# Reading a minibinder interface on RsfS

The surface covered on ribosomal silencing factor RsfS, from Bacteroidota, spans strands bearing hydrophobic and acidic side chains, neighbouring loops, and a helical patch of aromatic residues and leucines.

Target sequence: MTDTQQLVNSIIAGIQEKKGSKIVVADLSKLSNSICSYFIICEGGSNTQVDAIASSLKDYVKKETKERPLGMEGLENCEWVVMDYGDVMVHIMQREPRKFYDLENLWQDAKLTEIADI

Starting minibinder, 92 residues: MEKKKKELSFLEKLLARLIEKAQRASGEEPVEITKESVEEMLSGEPAEEAREALIEKIKESEGASENQAKLLLKIAERIMELKKEIEEEEEQ

Folding the sequences together gives this model.
Amino acid sequence: MTDTQQLVNSIIAGIQEKKGSKIVVADLSKLSNSICSYFIICEGGSNTQVDAIASSLKDYVKKETKERPLGMEGLENCEWVVMDYGDVMVHIMQREPRKFYDLENLWQDAKLTEIADI
Amino acid sequence: MEKKKKELSFLEKLLARLIEKAQRASGEEPVEITKESVEEMLSGEPAEEAREALIEKIKESEGASENQAKLLLKIAERIMELKKEIEEEEEQ
């Protein structure tokens, strides 16, 4: 398992721990000039749940890989939180911004993998 | 008003981060990107047909892929919309 795959798996586990839903992993590694190798996109139903998902995955990743985010944006409002791990970027979104920005459609030429909700 | 100002602040920070990452991914030396330079490039929102020309301009100037350029444009358009809405609300 590569370090990036271990990071992706740890992020998914942290999202699932707080019941983040509609998890999509976008593999950008075959696209030219990509800003990172993976997006991970998931949905939270409230500001509180989005905050909890962000905290959970940060803790999971730190425990499993010892990595911490290079930066985080959006914690003040928790409608859309972006966590930048360098080669992996995580998008934790409420439904409205997720529909508006529609990252999956913008990256429909990436390999998109849906992770079943638990 | 307060919610719109928080969204604006978030989008401006996200835009700057995405531009920086695009420049690094292209292999270019990071250049200090000002908020004004991106806004100037996208000012005067043109007709829908001109959006593709703006995307090509962003790809060229920022080193972004087409997908990244589309996201950057969408964020920039929302930033411009929010600024207009905030300005209008403050005039009342």

All structures and outcomes here were computed, and none was measured in an experiment.

At the start, binder helix 1 lay across the target's strands, while helix 4 met the helical patch and nearby loops. Each step mutated the best design so far and was compared with it.

## Step 1: S65A

S65A was predicted to neither help nor hurt binding appreciably. Serine and alanine at this helix 4 position both only grazed target S32 and N33, suggesting that the hydroxyl contributed little. Binder A64 gained contacts with the same loop, but the mutation was not kept.

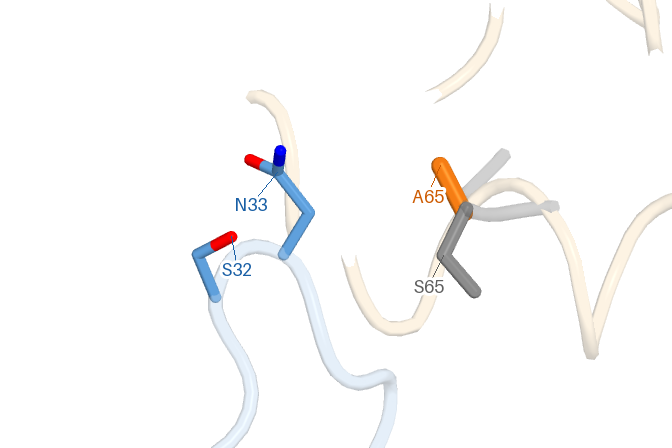
S65A near target S32 and N33, with the old side chain gray, the new one orange and target residues blue. Dashes in these pictures mark polar contacts in a single prediction; some don't hold up in repeat predictions, and the text doesn't count them.

## Step 2: A25L, Q68S, L71T

Together, A25L, Q68S and L71T sharply lowered predicted affinity. Binder L25 reached target I35, but S68 lost glutamine's hydrogen bond to the target N33 backbone and its contacts with I35 and W107. Binder T71 kept little of leucine's fit against target L103, L106 and W107. Shortening the helix 4 side chains probably left this hydrophobic surface poorly covered.

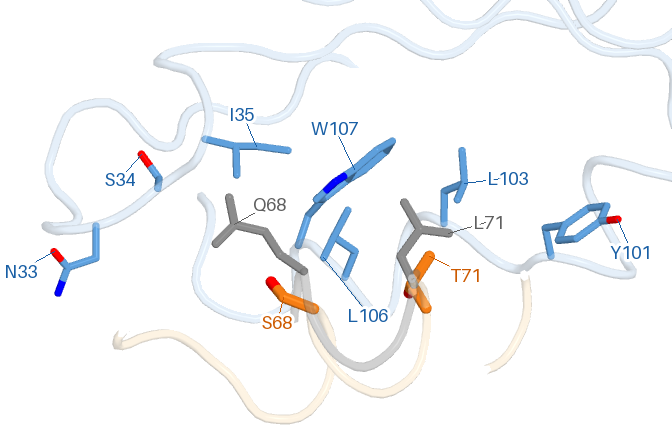
Q68S and L71T with target N33, I35, L103, L106 and W107.

## Step 3: N67T

Against the best design so far, N67T lost on computed affinity. The helix 4 asparagine had hydrogen-bonded to target D109 and the L106 backbone. Threonine rested against target L106 and W107 without either bond, so the amide's reach seemed to matter.

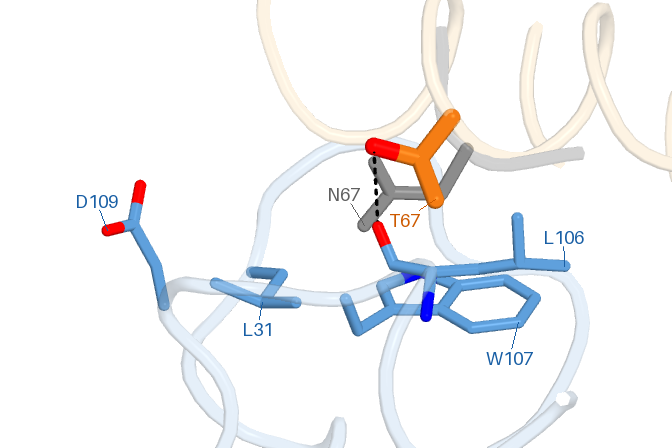
N67T with target L106, W107 and D109.

## Step 4: R17H

Given R17H, expected binding was essentially unaltered, and arginine stayed. On helix 1, it formed salt bridges with target E73 and D84; histidine instead hydrogen-bonded to D84. New contacts elsewhere, including binder K13 against target E73, may have compensated.

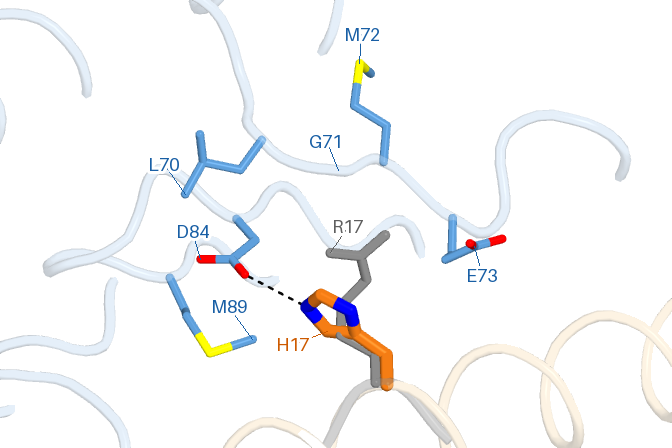
R17H with target G71, E73 and D84.

## Step 5: K21R

Modelled with the target, K21R seemed no different as a binder and was not kept. Arginine lost contact with target M89 but preserved this helix 1 position's salt bridge to target D84 and hydrogen bond to the G86 backbone. Either long, positive side chain apparently suited the site.

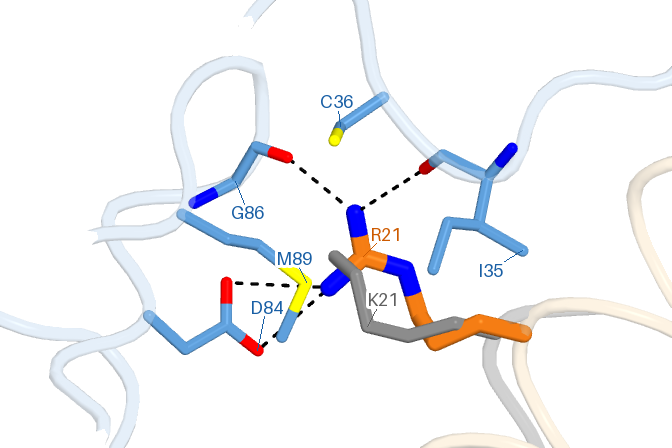
K21R with target I35, D84, G86 and M89.

## Step 6: E7R

With E7R, predicted affinity went far down. The helix 1 glutamate had only brushed target Y101. Arginine formed a salt bridge with target E79, while binder K3 lost its own and binder N67 lost its bond to target D109. Competition for the same carboxylate may have contributed, although it hardly explains so large a loss.

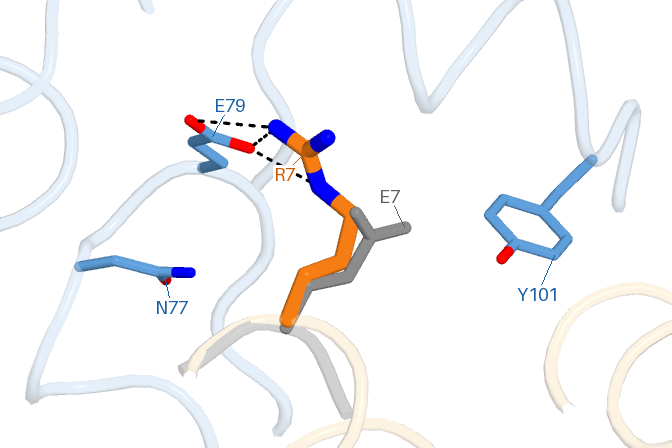
E7R with target N77, E79 and Y101.

## Step 7: K21Q, A25F, K74I

The combination K21Q, A25F and K74I hurt modelled binding. Binder Q21 retained only target M89, and I74 lost lysine's hydrogen bond to the target F100 backbone. Binder F25 gained contact with target S34, I35 and C36, and binder R24 paired with target D84. The lost polar bonds perhaps outweighed these gains, but no mutation was isolated.

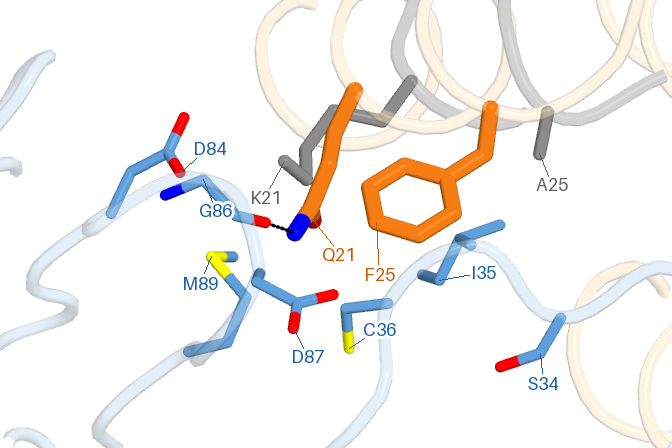
K21Q and A25F with target S34, I35, C36, D84 and M89.

## Step 8: L18Y

L18Y greatly lowered computed affinity. The helix 1 leucine had touched target M89; tyrosine also reached I35 and F39 and hydrogen-bonded to H91. However, binder K3, K21 and Q68 lost contacts with target E79, I35 and W107, respectively. The larger ring may have gained its contacts by disturbing the wider fit.

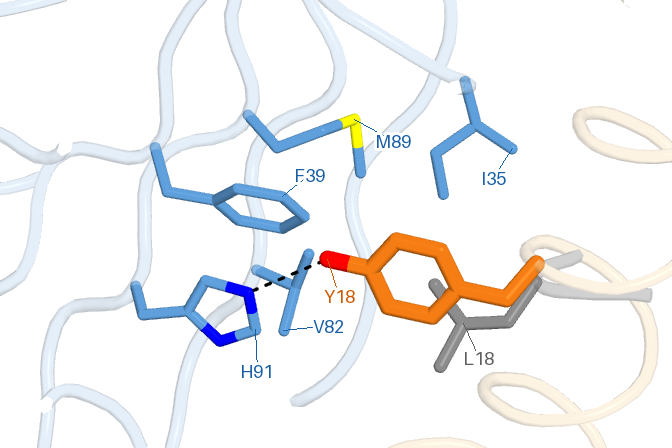
L18Y with target I35, F39, M89 and H91.

## Step 9: F10H, R17S, Q68K

The F10H, R17S and Q68K variant lost heavily on predicted affinity. It could not be placed reliably on the target, leaving its contacts unknown. Binder F10 had covered target E73, G74, W80 and V82. A more polar ring there, combined with removal of the binder's R17 charge and Q68 amide, plausibly weakened the hold of both helices.

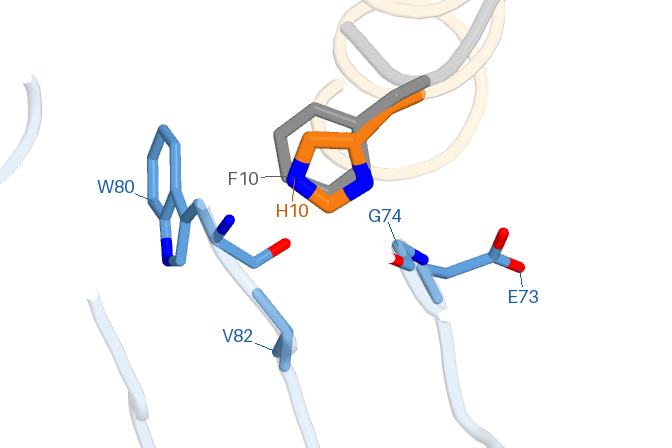
F10H with target E73, G74, W80 and V82.

## Step 10: R78A

Given R78A, binding was expected to diminish. Both side chains at this helix 4 position made only marginal contact with target Y101, so the contacts did not explain the loss.

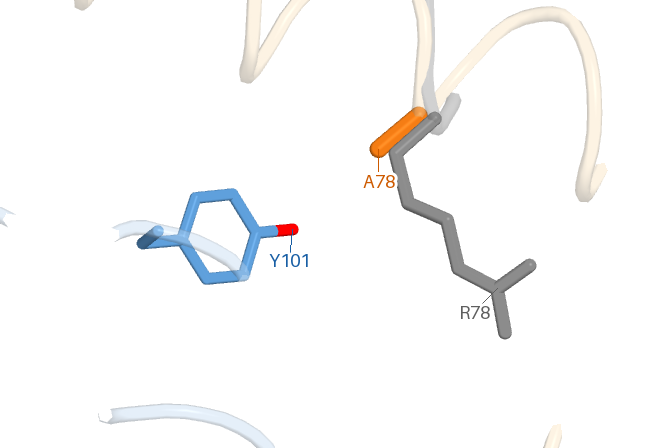
R78A near target Y101.

## Step 11: P46N

In the modelled complex, P46N seemed a stronger binder, and it became the best design so far. Neither residue at this helix 3 position steadily touched the target. Elsewhere, binder S26 met target N33, and binder A64 engaged target L31 and S32, though those A64 contacts had also appeared without benefit. Replacing proline may have relaxed the backbone, but the cause remained uncertain.

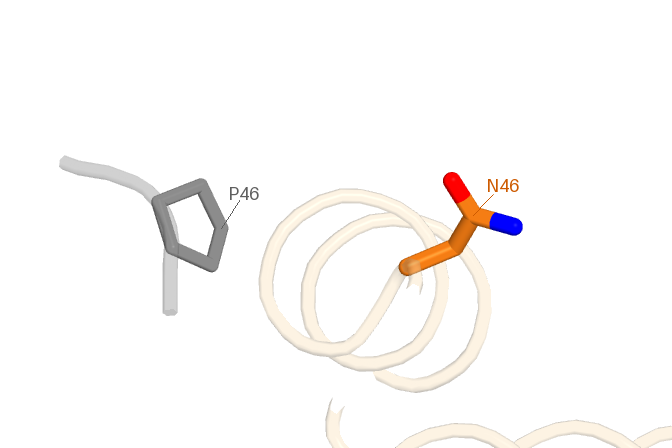
P46N, with the old binder laid onto the new pose and no target residue close enough to draw.

## Step 12: K13N, V31I, S65A

With K13N, V31I and S65A, predicted affinity went up, and all three were carried forward. Binder position 13 still skimmed target E73, loop position 31 had no steady contact, and position 65 stayed peripheral. Binder A25 gained target N33 and I35, while other contacts disappeared, including binder N67's bond to the target L106 backbone. S65A alone had earlier been neutral, and the contacts offered no clear explanation.

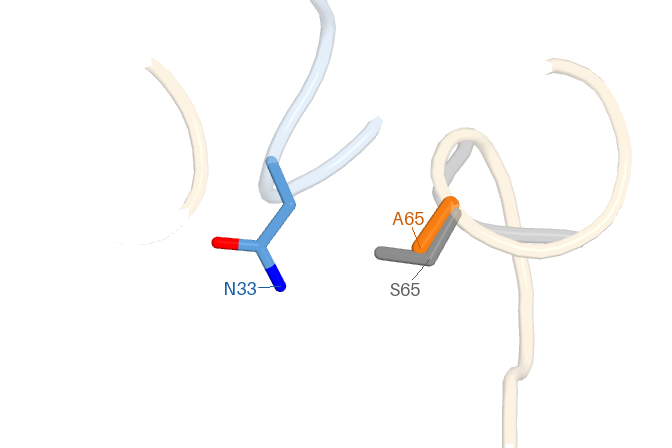
S65A near target N33.

## Step 13: K3E, K6R, A25F

K3E, K6R and A25F, all on helix 1, were together predicted to hurt binding. Charge reversal removed the salt bridge to target E79. Binder R6 largely lost lysine's contacts with target E76 and N77, and binder F25 kept target I35 but lost N33. Any of these could have contributed.

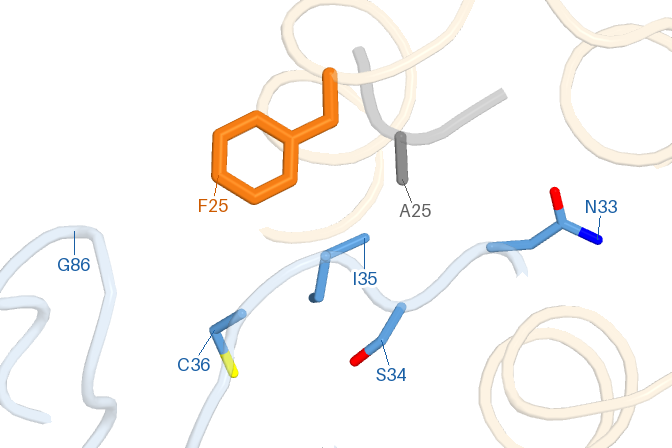
A25F with target N33, S34 and I35.

## Step 14: L18A, N67G, L71G

L18A, N67G and L71G lowered modelled affinity steeply. Binder position 18 gave up already faint contacts with target I35 and M89. The glycines lost the bond to target D109 and most contact with L103, L106 and W107. Glycine also favors flexibility, so helix 4 may have become less stable.

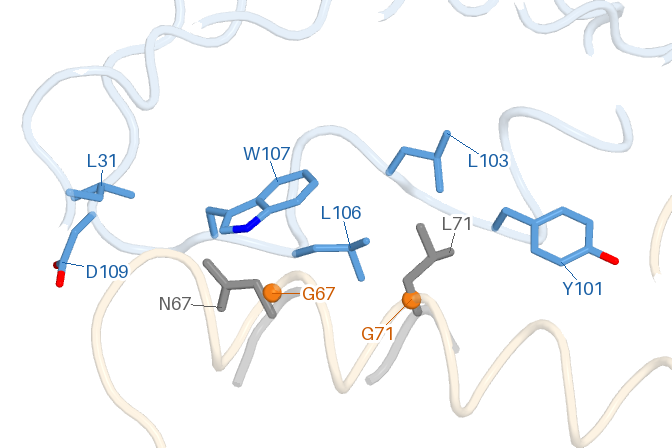
N67G and L71G with target L103, L106, W107 and D109.

## Step 15: A64I, N67G, K83Q

The A64I, N67G and K83Q variant fell far behind the best design so far on computed affinity. Binder A64 had nestled against target L31 and S34, whereas isoleucine found no steady contact, perhaps because it was too bulky. Binder G67 again lacked the bond to target D109. Position 83, further along helix 4, remained outside the interface.

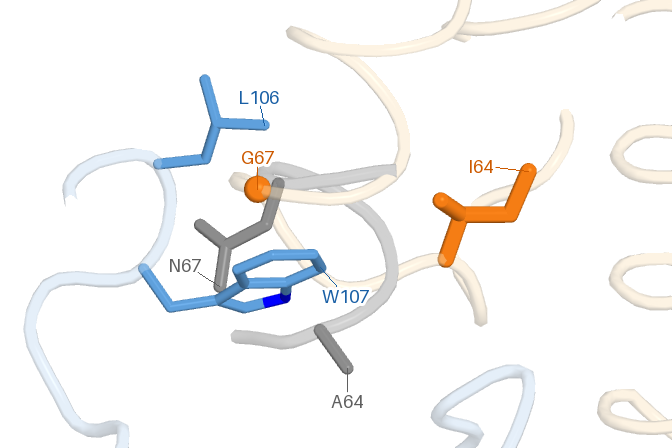
A64I and N67G with target L106 and W107, the old binder laid onto the new pose.

## Step 16: R17W, N67H, L71F

Given R17W, N67H and L71F, expected binding was diminished. Binder W17 spread across the strands but gave up the salt bridges to target E73 and D84. Binder H67 still bonded to target D109, and binder F71 additionally reached target W80 and H91. As with L18Y, binder Q68 lost target W107, suggesting that added bulk disturbed neighbouring contacts.

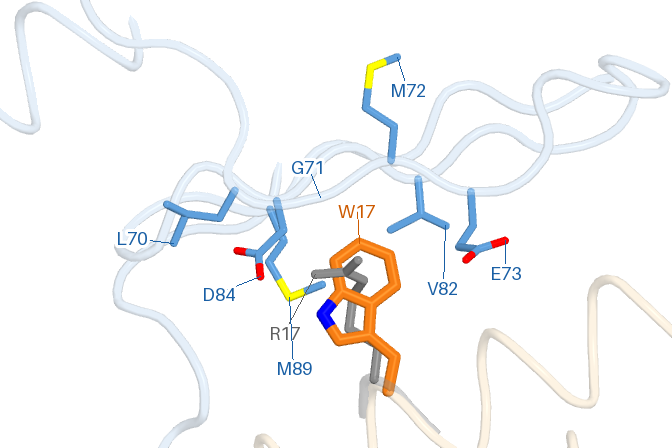
R17W with target G71, M72, E73, V82 and D84.

## Step 17: F10R, A64S, K74H

When modelled, the F10R, A64S and K74H variant seemed a much weaker binder. No dependable arrangement of the complex emerged. As in step 9, binder F10 had been replaced, and arginine would probably suit target W80 and V82 poorly. The mutations facing target L31 and F100 could also have been responsible.

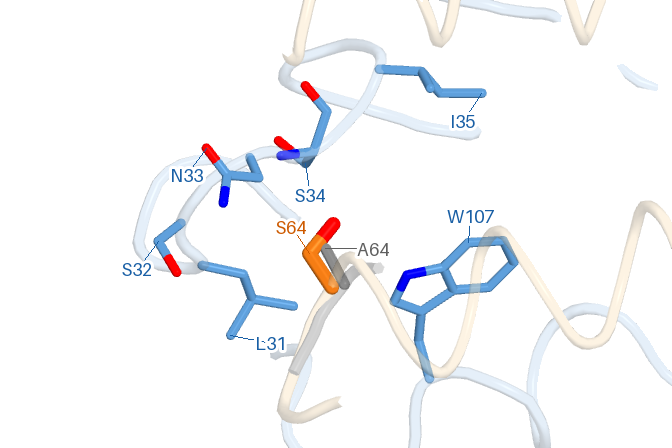
A64S with target L31, S32, N33 and S34.

## Step 18: R17K, A64S, A65L

With R17K, A64S and A65L, predicted affinity went down. Binder K17 kept the salt bridge to target D84 but lost E73. Binder S64 traded target L31 for hydrogen bonds to S32 and S34, and binder L65 settled against target N33. Binder A25 and Q68 both lost their hold on that asparagine, so the new loop contacts may have displaced better ones.

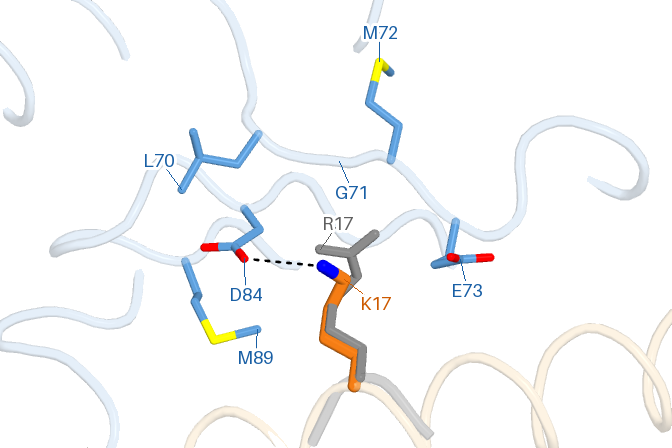
R17K with target G71, E73 and D84.

## The resulting design

The best design overall came from step 12 and carried K13N, V31I, P46N and S65A. It was predicted to bind far better than the start, with a confidently modelled interface.

Final sequence: MEKKKKELSFLENLLARLIEKAQRASGEEPIEITKESVEEMLSGENAEEAREALIEKIKESEGAAENQAKLLLKIAERIMELKKEIEEEEEQ

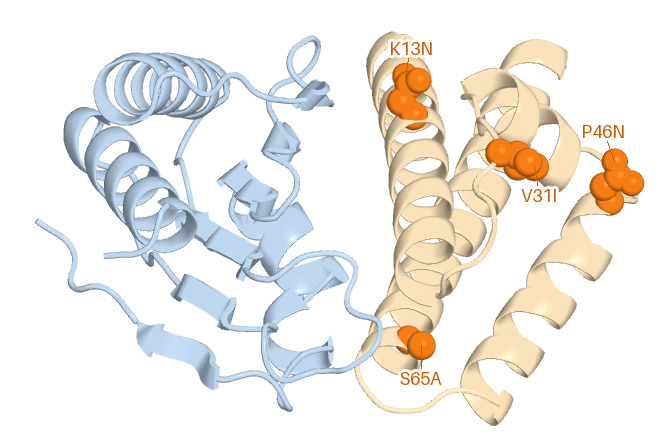
The final complex, with the target pale blue, the binder pale orange and side chains that differ from the start as orange spheres.

## What RsfS wants from a binder

On binder helix 1, the predictions favored hydrophobic F10 and L14 over target W80 and V82, although L14 was never varied and F10 never alone. They also favored leucine over tyrosine at 18, and partners for the target's acids at 3, 17 and 21. Histidine was tolerated at 17 and arginine at 21.

On helix 4, the favored pattern was a small residue at 64, hydrogen-bonding amides at 67 and 68, leucine at 71 against target L103, L106 and W107, lysine at 74 and arginine at 78. Of these, only positions 67 and 78 were tested singly.

The predictions disfavored arginine at binder position 7, combinations that shortened the central helix 4 side chains, and variants adding large rings at the interface. The gains came from mutations with little or no target contact, which left the main interface side chains in place.